# Tuning a nanobody against the ribonuclease P protein

The surface this nanobody comes to cover lies at the C-terminal end of its target, along a helix and the loop that follows it. The target is the protein component of ribonuclease P from Bacillota, part of the enzyme that trims precursor tRNAs.

Target sequence: MSKLITIKSNREFQNVYRKGKYAVSKSLTVYMLPNNLDFNRIGITASKNYGKSVKRNRIRRLIRESYRAIHENLKTGYDFVIVARKRNENDEPNFHKTYRELRYLFKTLDVLDRK

Starting nanobody sequence: QLQLQESGPGLVKPSETLSLTCTVSGGSVTAEDYFWSWIRQPPGKGLEWIGHIFLGEYTAYNPSLKNRVTISVDTSKNQFSLKLSSVTAADTAVYYCARSHGPLDFGGSRGQGTLVTVSS

In silico complex, binder last:
Amino acid sequence: MSKLITIKSNREFQNVYRKGKYAVSKSLTVYMLPNNLDFNRIGITASKNYGKSVKRNRIRRLIRESYRAIHENLKTGYDFVIVARKRNENDEPNFHKTYRELRYLFKTLDVLDRK
Amino acid sequence: QLQLQESGPGLVKPSETLSLTCTVSGGSVTAEDYFWSWIRQPPGKGLEWIGHIFLGEYTAYNPSLKNRVTISVDTSKNQFSLKLSSVTAADTAVYYCARSHGPLDFGGSRGQGTLVTVSS
């Protein structure tokens, strides 16, 4: 499995947020911006109203592992910022749900290669 | 070989709900890499995307249709369906179901189309 490369600075992170195109689903948002590199970089965050730190750390871990499973099938040259948004009280996240939702968002953004 | 076939009434009265079904053979309506879409072409006009469903769960709809659209899947019959509520004459069109790799990829596999006329 390839090592994940993270966005290095707050300035670069904010550029993706401000300038990037994006897709929204039930519980996730993915922002993307071309980076002029031959690889992808990732930032993962949970909104402040998502929950307490244990819940925020768990969703960040689920997103990271889902991205790791998808990332070799993504087109290269992009910075991605993935944001977890507040969920309904009875909607507990797991790897399967997070993976499917993230895969949908990458397909919607047209950055997922055909097999 | 993948086959897509539209079915449903060809005539719908104004204010009623247009309901169409796409029967899929030679593939699964829940296959993980595909968008299952409804598209229409009003007389003398270009193709218009109505909406899609992905993995039987993730939907997106054309905002210009003002929340009148519902797309759903029946996995037991390997079908996906369109309901378009409160129709007017402007909804008269040839309706197509389609499978694609991208959300707005009209060049993917598409059914033969079915004309639906909204008329008293």

Residues are numbered sequentially along each chain, not by an antibody scheme. Every structure and outcome here is a computed view of the interface, not a laboratory measurement. Each trial makes substitutions in the best design so far and is ranked against it. The starting design has no reliably predicted position on the target.

## 1. P103Y

Scoring P103Y suggests poorer binding to the target. The substitution replaces a rigid proline in CDR3 with a large aromatic side chain. Neither version docks convincingly, so contacts cannot explain the decline, and the proline stays.

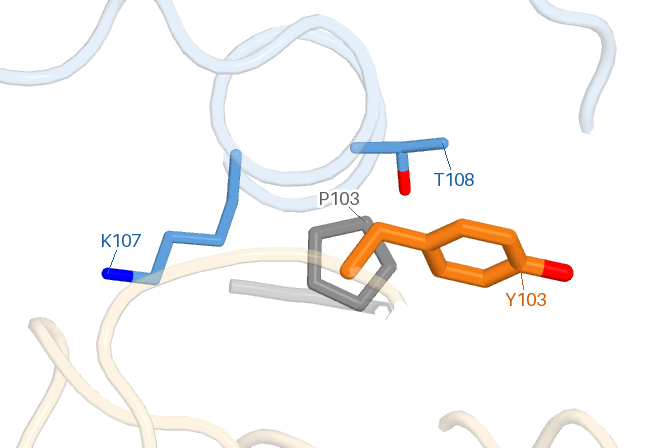
P103Y is shown with target K107 and T108, with the old side chain in gray, the new one in orange and target residues in blue. The close-ups each come from a single predicted structure, whose polar contacts are dashed; the description keeps to bonds found in a majority of the models.

## 2. H52M

Predicted binding strength for the H52M variant seems lower than for the starting design. In CDR2, a polar ring capable of hydrogen bonding gives way to a flexible, nonpolar chain. The binder's placement remains uncertain, leaving the cause open, and H52 is kept.

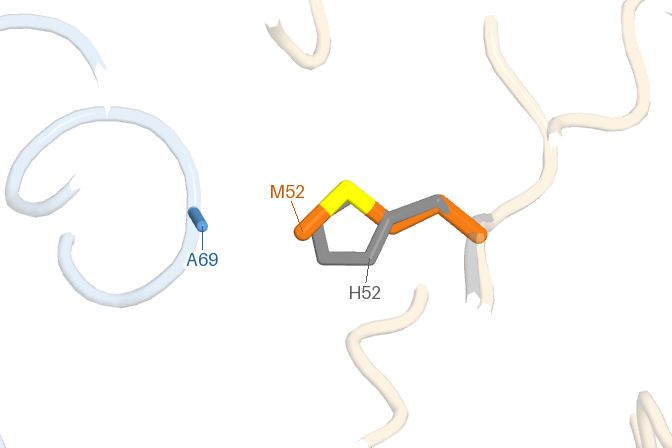
H52M is shown with target A69, with the old binder overlaid on the new pose.

## 3. H52Y and Y58Q

Given H52Y and Y58Q, the model would expect diminished binding. CDR2 gains a larger ring at position 52 and loses one at position 58. With no dependable pose before or after, neither change can be singled out, and both are dropped.

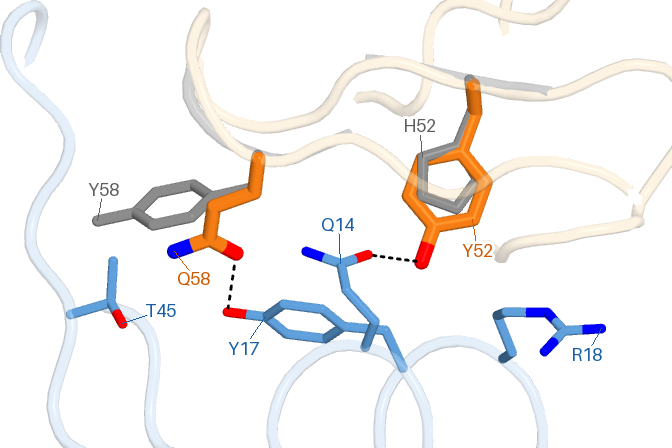
H52Y and Y58Q are shown with target Q14, Y17, R18 and T45, with the old binder overlaid on the new pose.

## 4. Y58S

In silico, the Y58S variant's affinity declines relative to the starting design. Serine keeps a hydroxyl in this CDR2 position but gives up the aromatic ring. The ring may be useful, though the docking is too uncertain to show how. The starting design stands.

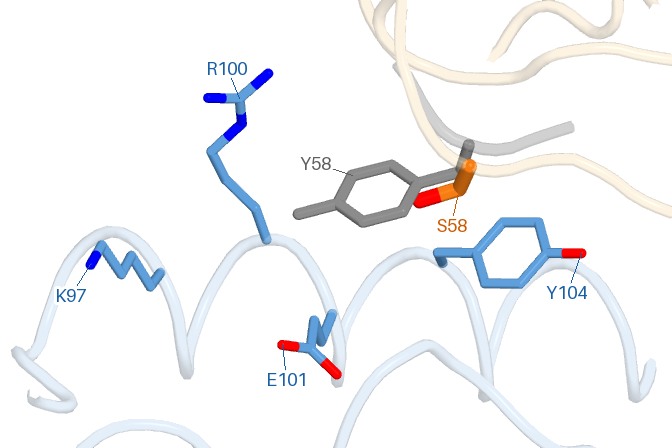
Y58S is shown with target K97, R100, E101 and Y104.

## 5. H101W

The predicted effect of H101W on target engagement is a large improvement. The binder, previously without a settled position, now rests against the target's C-terminal region. In CDR3, W101 hydrogen bonds through its backbone to target K107, forms a hydrogen bond to the backbone of target L112, and lies against target D113 and R114.

Tryptophan combines a broad, flat surface with a ring NH that can donate a hydrogen bond, which plausibly suits this target loop better than histidine's smaller ring. W101 is carried forward.

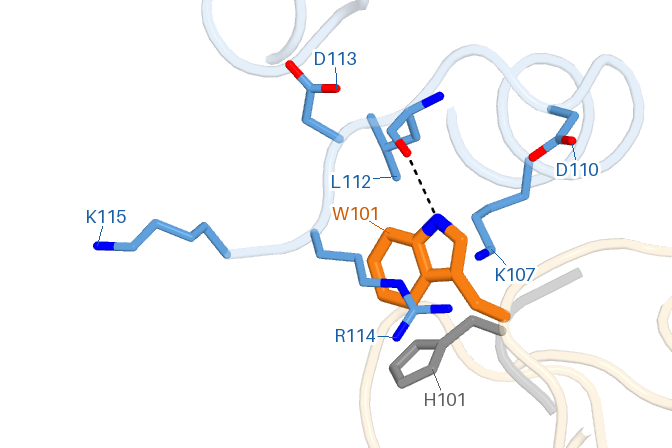
H101W is shown with target K107, D110 and L112 through K115.

## 6. W101S

Scoring W101S suggests poorer binding than for the best design so far. Serine retains the backbone bond to target K107 and hydrogen bonds to target R114, but loses the tryptophan's packing and its bond to target L112. Binder D33 also loses its backbone bond to target K107, while binder P103 shifts from target D110 to T108. A small polar side chain apparently cannot replace the ring, so W101 stays.

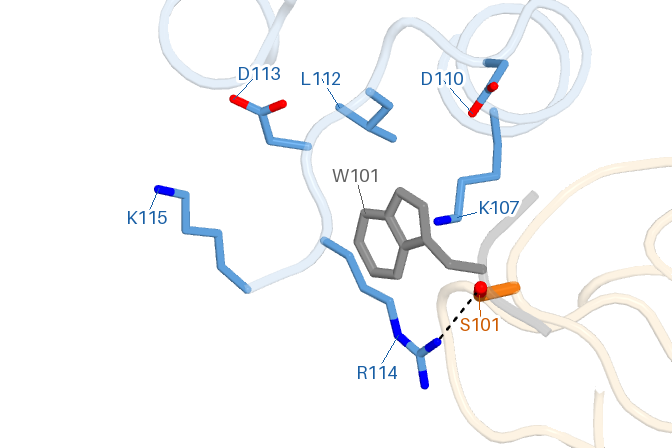
W101S is shown with target K107, D110 and L112 through K115.

## 7. W101R

Modelled binding strength for the W101R variant seems far lower than for the best design so far. Arginine keeps the backbone bond to target K107 but leaves target L112, D113 and R114, instead resting on target K115 and bonding to its backbone. Binder P103 again moves from target D110 to T108. Beyond the loss of the ring, a positive charge may sit poorly among the target's basic side chains. The substitution is dropped.

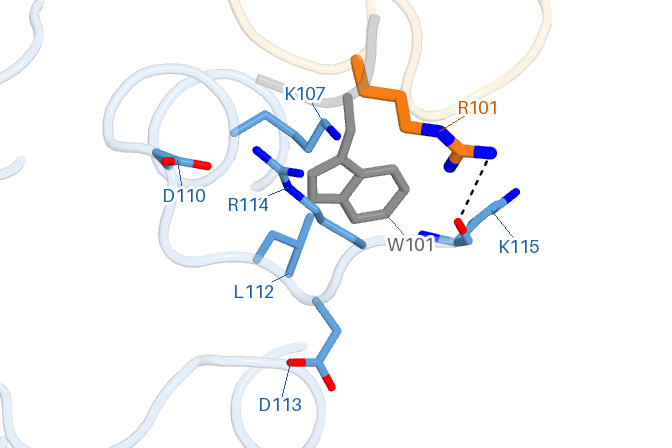
W101R is shown with target K107, D110 and L112 through K115.

## 8. W101K

Given W101K, the model would expect greatly diminished binding. Of the tryptophan's contacts, only the backbone bond to target K107 survives, and binder P103 again trades target D110 for T108. Lysine is long, but length seems a poor substitute for a flat surface against this loop. W101 remains.

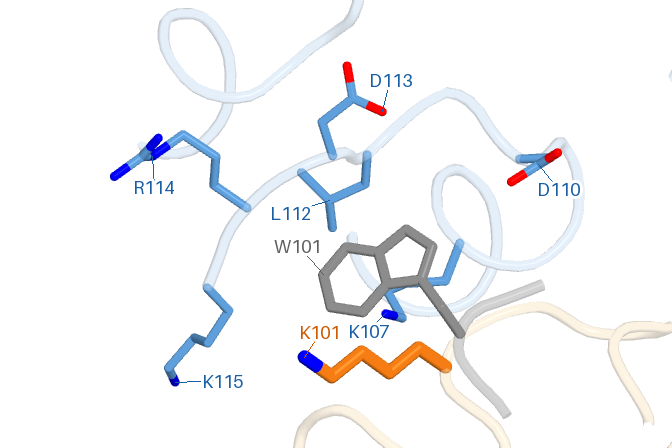
W101K is shown with target K107, D110 and L112 through K115.

## 9. L55T and W101Q

In silico, the affinity of the variant with L55T and W101Q declines sharply. Beforehand, L55 in CDR2 lies against target R100 and bonds to it through the binder's backbone, while W101 holds the target's terminal loop. Afterward, the binder has no trustworthy placement. Disturbing both ends of the interface may be responsible, but the shares cannot be separated here. Neither substitution is kept.

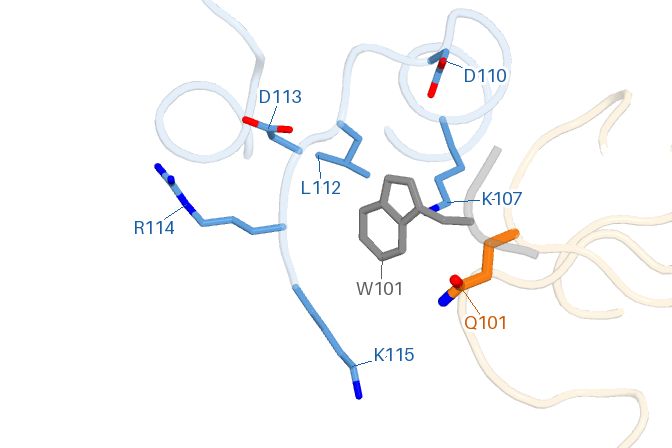
W101Q is shown with target K107, D110 and L112 through K115.

## 10. Y58W

The computed effect of Y58W is reduced target engagement. Binder Y58 nestles against R100, E101 and Y104 on the target helix and hydrogen bonds to the backbone of that E101. Tryptophan touches the same residues without the bond. Its bulkier ring may fit this patch less comfortably, and it is not carried forward.

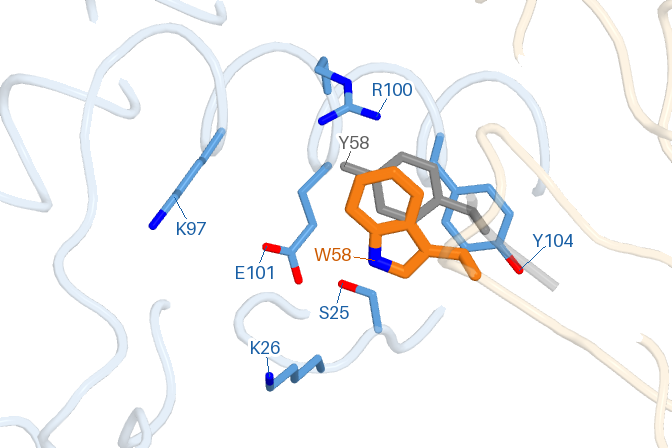
Y58W is shown with target S25, K26, K97, R100, E101 and Y104.

## 11. Y58F

Scoring Y58F suggests better binding to the target. Phenylalanine preserves the packing against target R100, E101 and Y104 while giving up the hydrogen bond to the target's backbone.

Tryptophan loses that bond too, so ring size or shape probably separates the two outcomes. A hydroxyl must shed water to enter an interface, and tyrosine's bond may not repay that cost. F58 joins W101 in the best design so far.

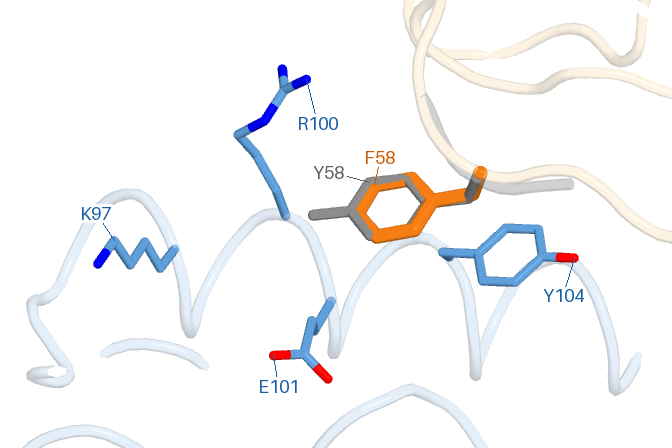
Y58F is shown with target K97, R100, E101 and Y104.

## 12. Y34W and E57D

Predicted binding strength with Y34W and E57D seems lower than for the best design so far. In CDR1, Y34 has no consistent target contact, and W34 only grazes target R114. In CDR2, the shorter D57 keeps the salt bridge that E57 makes with target R100. These small differences do not explain the decline, and both substitutions are dropped.

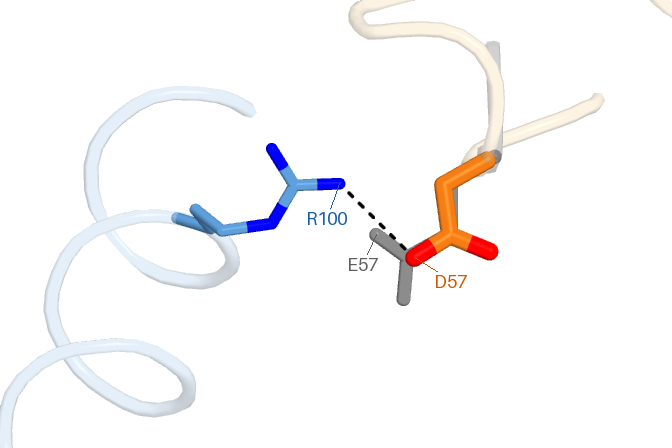
E57D is shown with target R100.

## 13. W101Q

Given W101Q alone, the model would expect greatly diminished binding. Glutamine merely brushes target K107, losing the tryptophan's hydrogen bonds and its packing against target D113 and R114. Binder P103 also parts from target D110. Glutamine is neutral and can donate hydrogen bonds, so the result points to the ring itself as the valuable feature. W101 is retained.

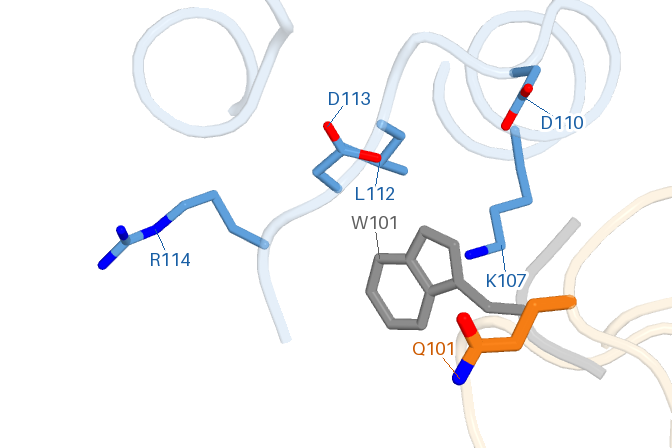
W101Q is shown with target K107, D110, L112, D113 and R114.

## 14. F54N and L55Y

In silico, the affinity of the variant with F54N and L55Y falls steeply. In CDR2, F54 lies against target Y104 and K107, and L55 against target R100. With a small amide at position 54 and a larger ring at 55, the binder no longer docks reliably. Lost nonpolar packing or added crowding could be responsible. F54 and L55 both stay.

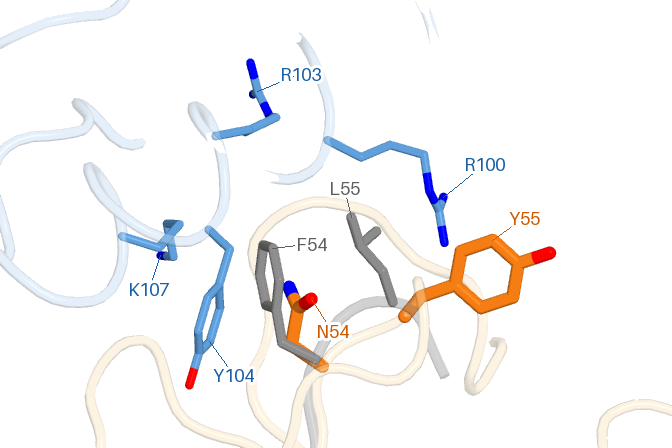
F54N and L55Y are shown with target R100, R103, Y104 and K107, with the variant overlaid on the earlier design's pose.

## 15. E32D and G102R

The predicted effect of E32D with G102R is improved target engagement. In CDR1, E32 hydrogen bonds to target Y99 and both packs against and forms a salt bridge with target R103, whereas the shorter D32 makes no lasting contact. In CDR3, G102 scarcely reaches target D110, whereas R102 lies against it and forms a salt bridge.

The new charge pair may outweigh the lost contacts, but neither substitution is tested alone. Both are carried forward.

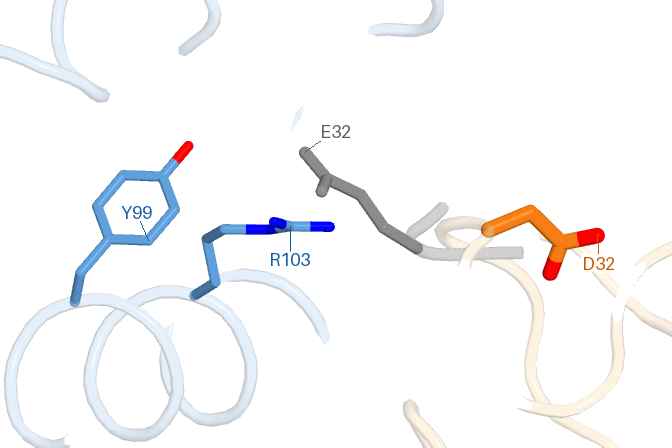
E32D is shown with target Y99 and R103.

## 16. W101E and R102A

Scoring W101E with R102A suggests far poorer binding. These CDR3 substitutions remove the ring that covers target D113 and R114 and the charge that pairs with target D110, and the binder's position becomes uncertain. Losing neighboring holds on the target loop is a plausible cause, though their separate effects are unknown. Neither change is kept.

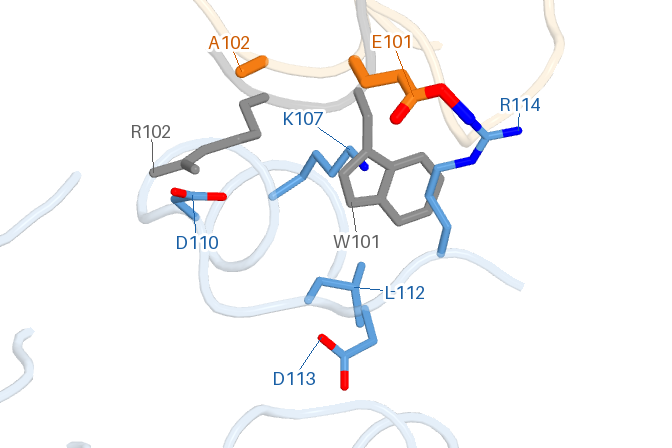
W101E and R102A are shown with target K107, D110, L112, D113 and R114.

## 17. D33Y

Computed binding strength for the D33Y variant seems far lower than for the best design so far. D33 in CDR1 forms a salt bridge with target R103 and a backbone hydrogen bond to target K107. Tyrosine keeps the backbone bond but offers the arginine only packing, and binder P103 loses touch with target D110. Negative charge appears more useful here than added surface, so D33 stays.

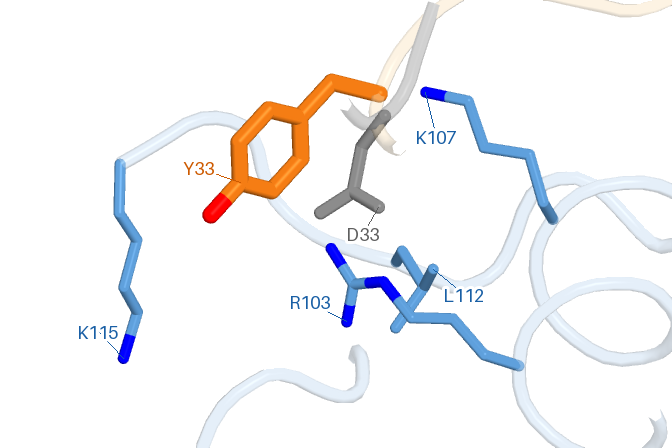
D33Y is shown with target R103, K107, L112 and K115.

## 18. L55N and W101K

Given L55N and W101K, the model would expect diminished binding. Binder N55 loses the leucine's hold on target R100. Binder K101 keeps the backbone bond to target K107 but gives up the loop contacts and brings its positive charge near target R114, where repulsion is likely. Binder D33 also loses its backbone bond to target K107, and binder R102 its packing against target D110. Either substitution could contribute, and both are dropped.

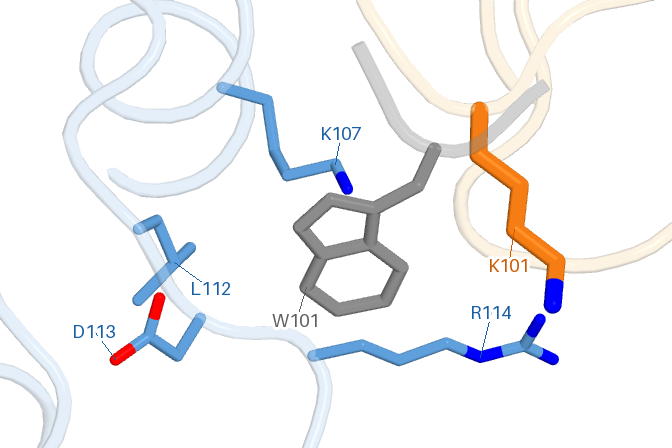
W101K is shown with target K107, L112, D113 and R114.

## The resulting design

The best design overall comes from trial 15 and carries E32D, Y58F, H101W and G102R. Its predicted binding is far better than that of the starting design, and its interface is modelled with moderate confidence.

Final nanobody sequence: QLQLQESGPGLVKPSETLSLTCTVSGGSVTADDYFWSWIRQPPGKGLEWIGHIFLGEFTAYNPSLKNRVTISVDTSKNQFSLKLSSVTAADTAVYYCARSWRPLDFGGSRGQGTLVTVSS

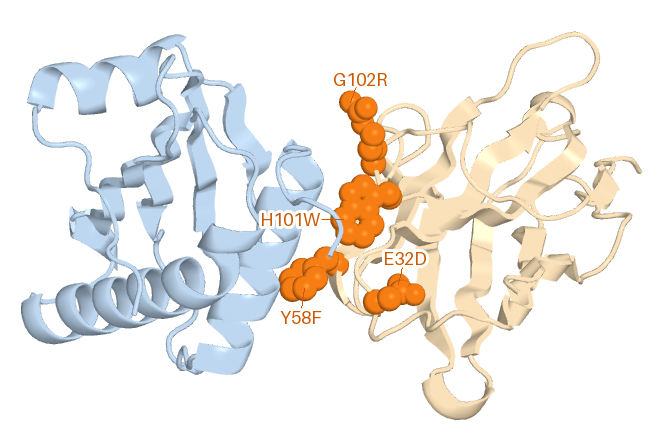
The whole final complex is shown with the target in pale blue, the binder in pale orange and the side chains that differ from the start as orange spheres.

## What this target wants from a binder

At the target's terminal loop, the predictions favor tryptophan at binder position 101, where it covers target D113 and R114 and bonds to the backbone of target L112. Beside it, binder R102 and P103 meet target D110, although the arginine's benefit is seen only together with E32D.

Along the target helix, the predictions favor nonpolar packing accompanied by acidic side chains. Binder F35, F54 and F58 gather around target Y104, which also hydrogen bonds to binder H52, while binder L55 rests on target R100. At position 58, phenylalanine ranks above tyrosine, and tyrosine above tryptophan. Binder D33 and E57 pair with target R103 and R100, respectively.

The predictions disfavor small, flexible polar or positively charged replacements for binder W101, trading the charge of D33 for a ring, and replacing F54 and L55 together with more polar residues. Overall, they favor well-fitted rings and complementary charges over extra bulk.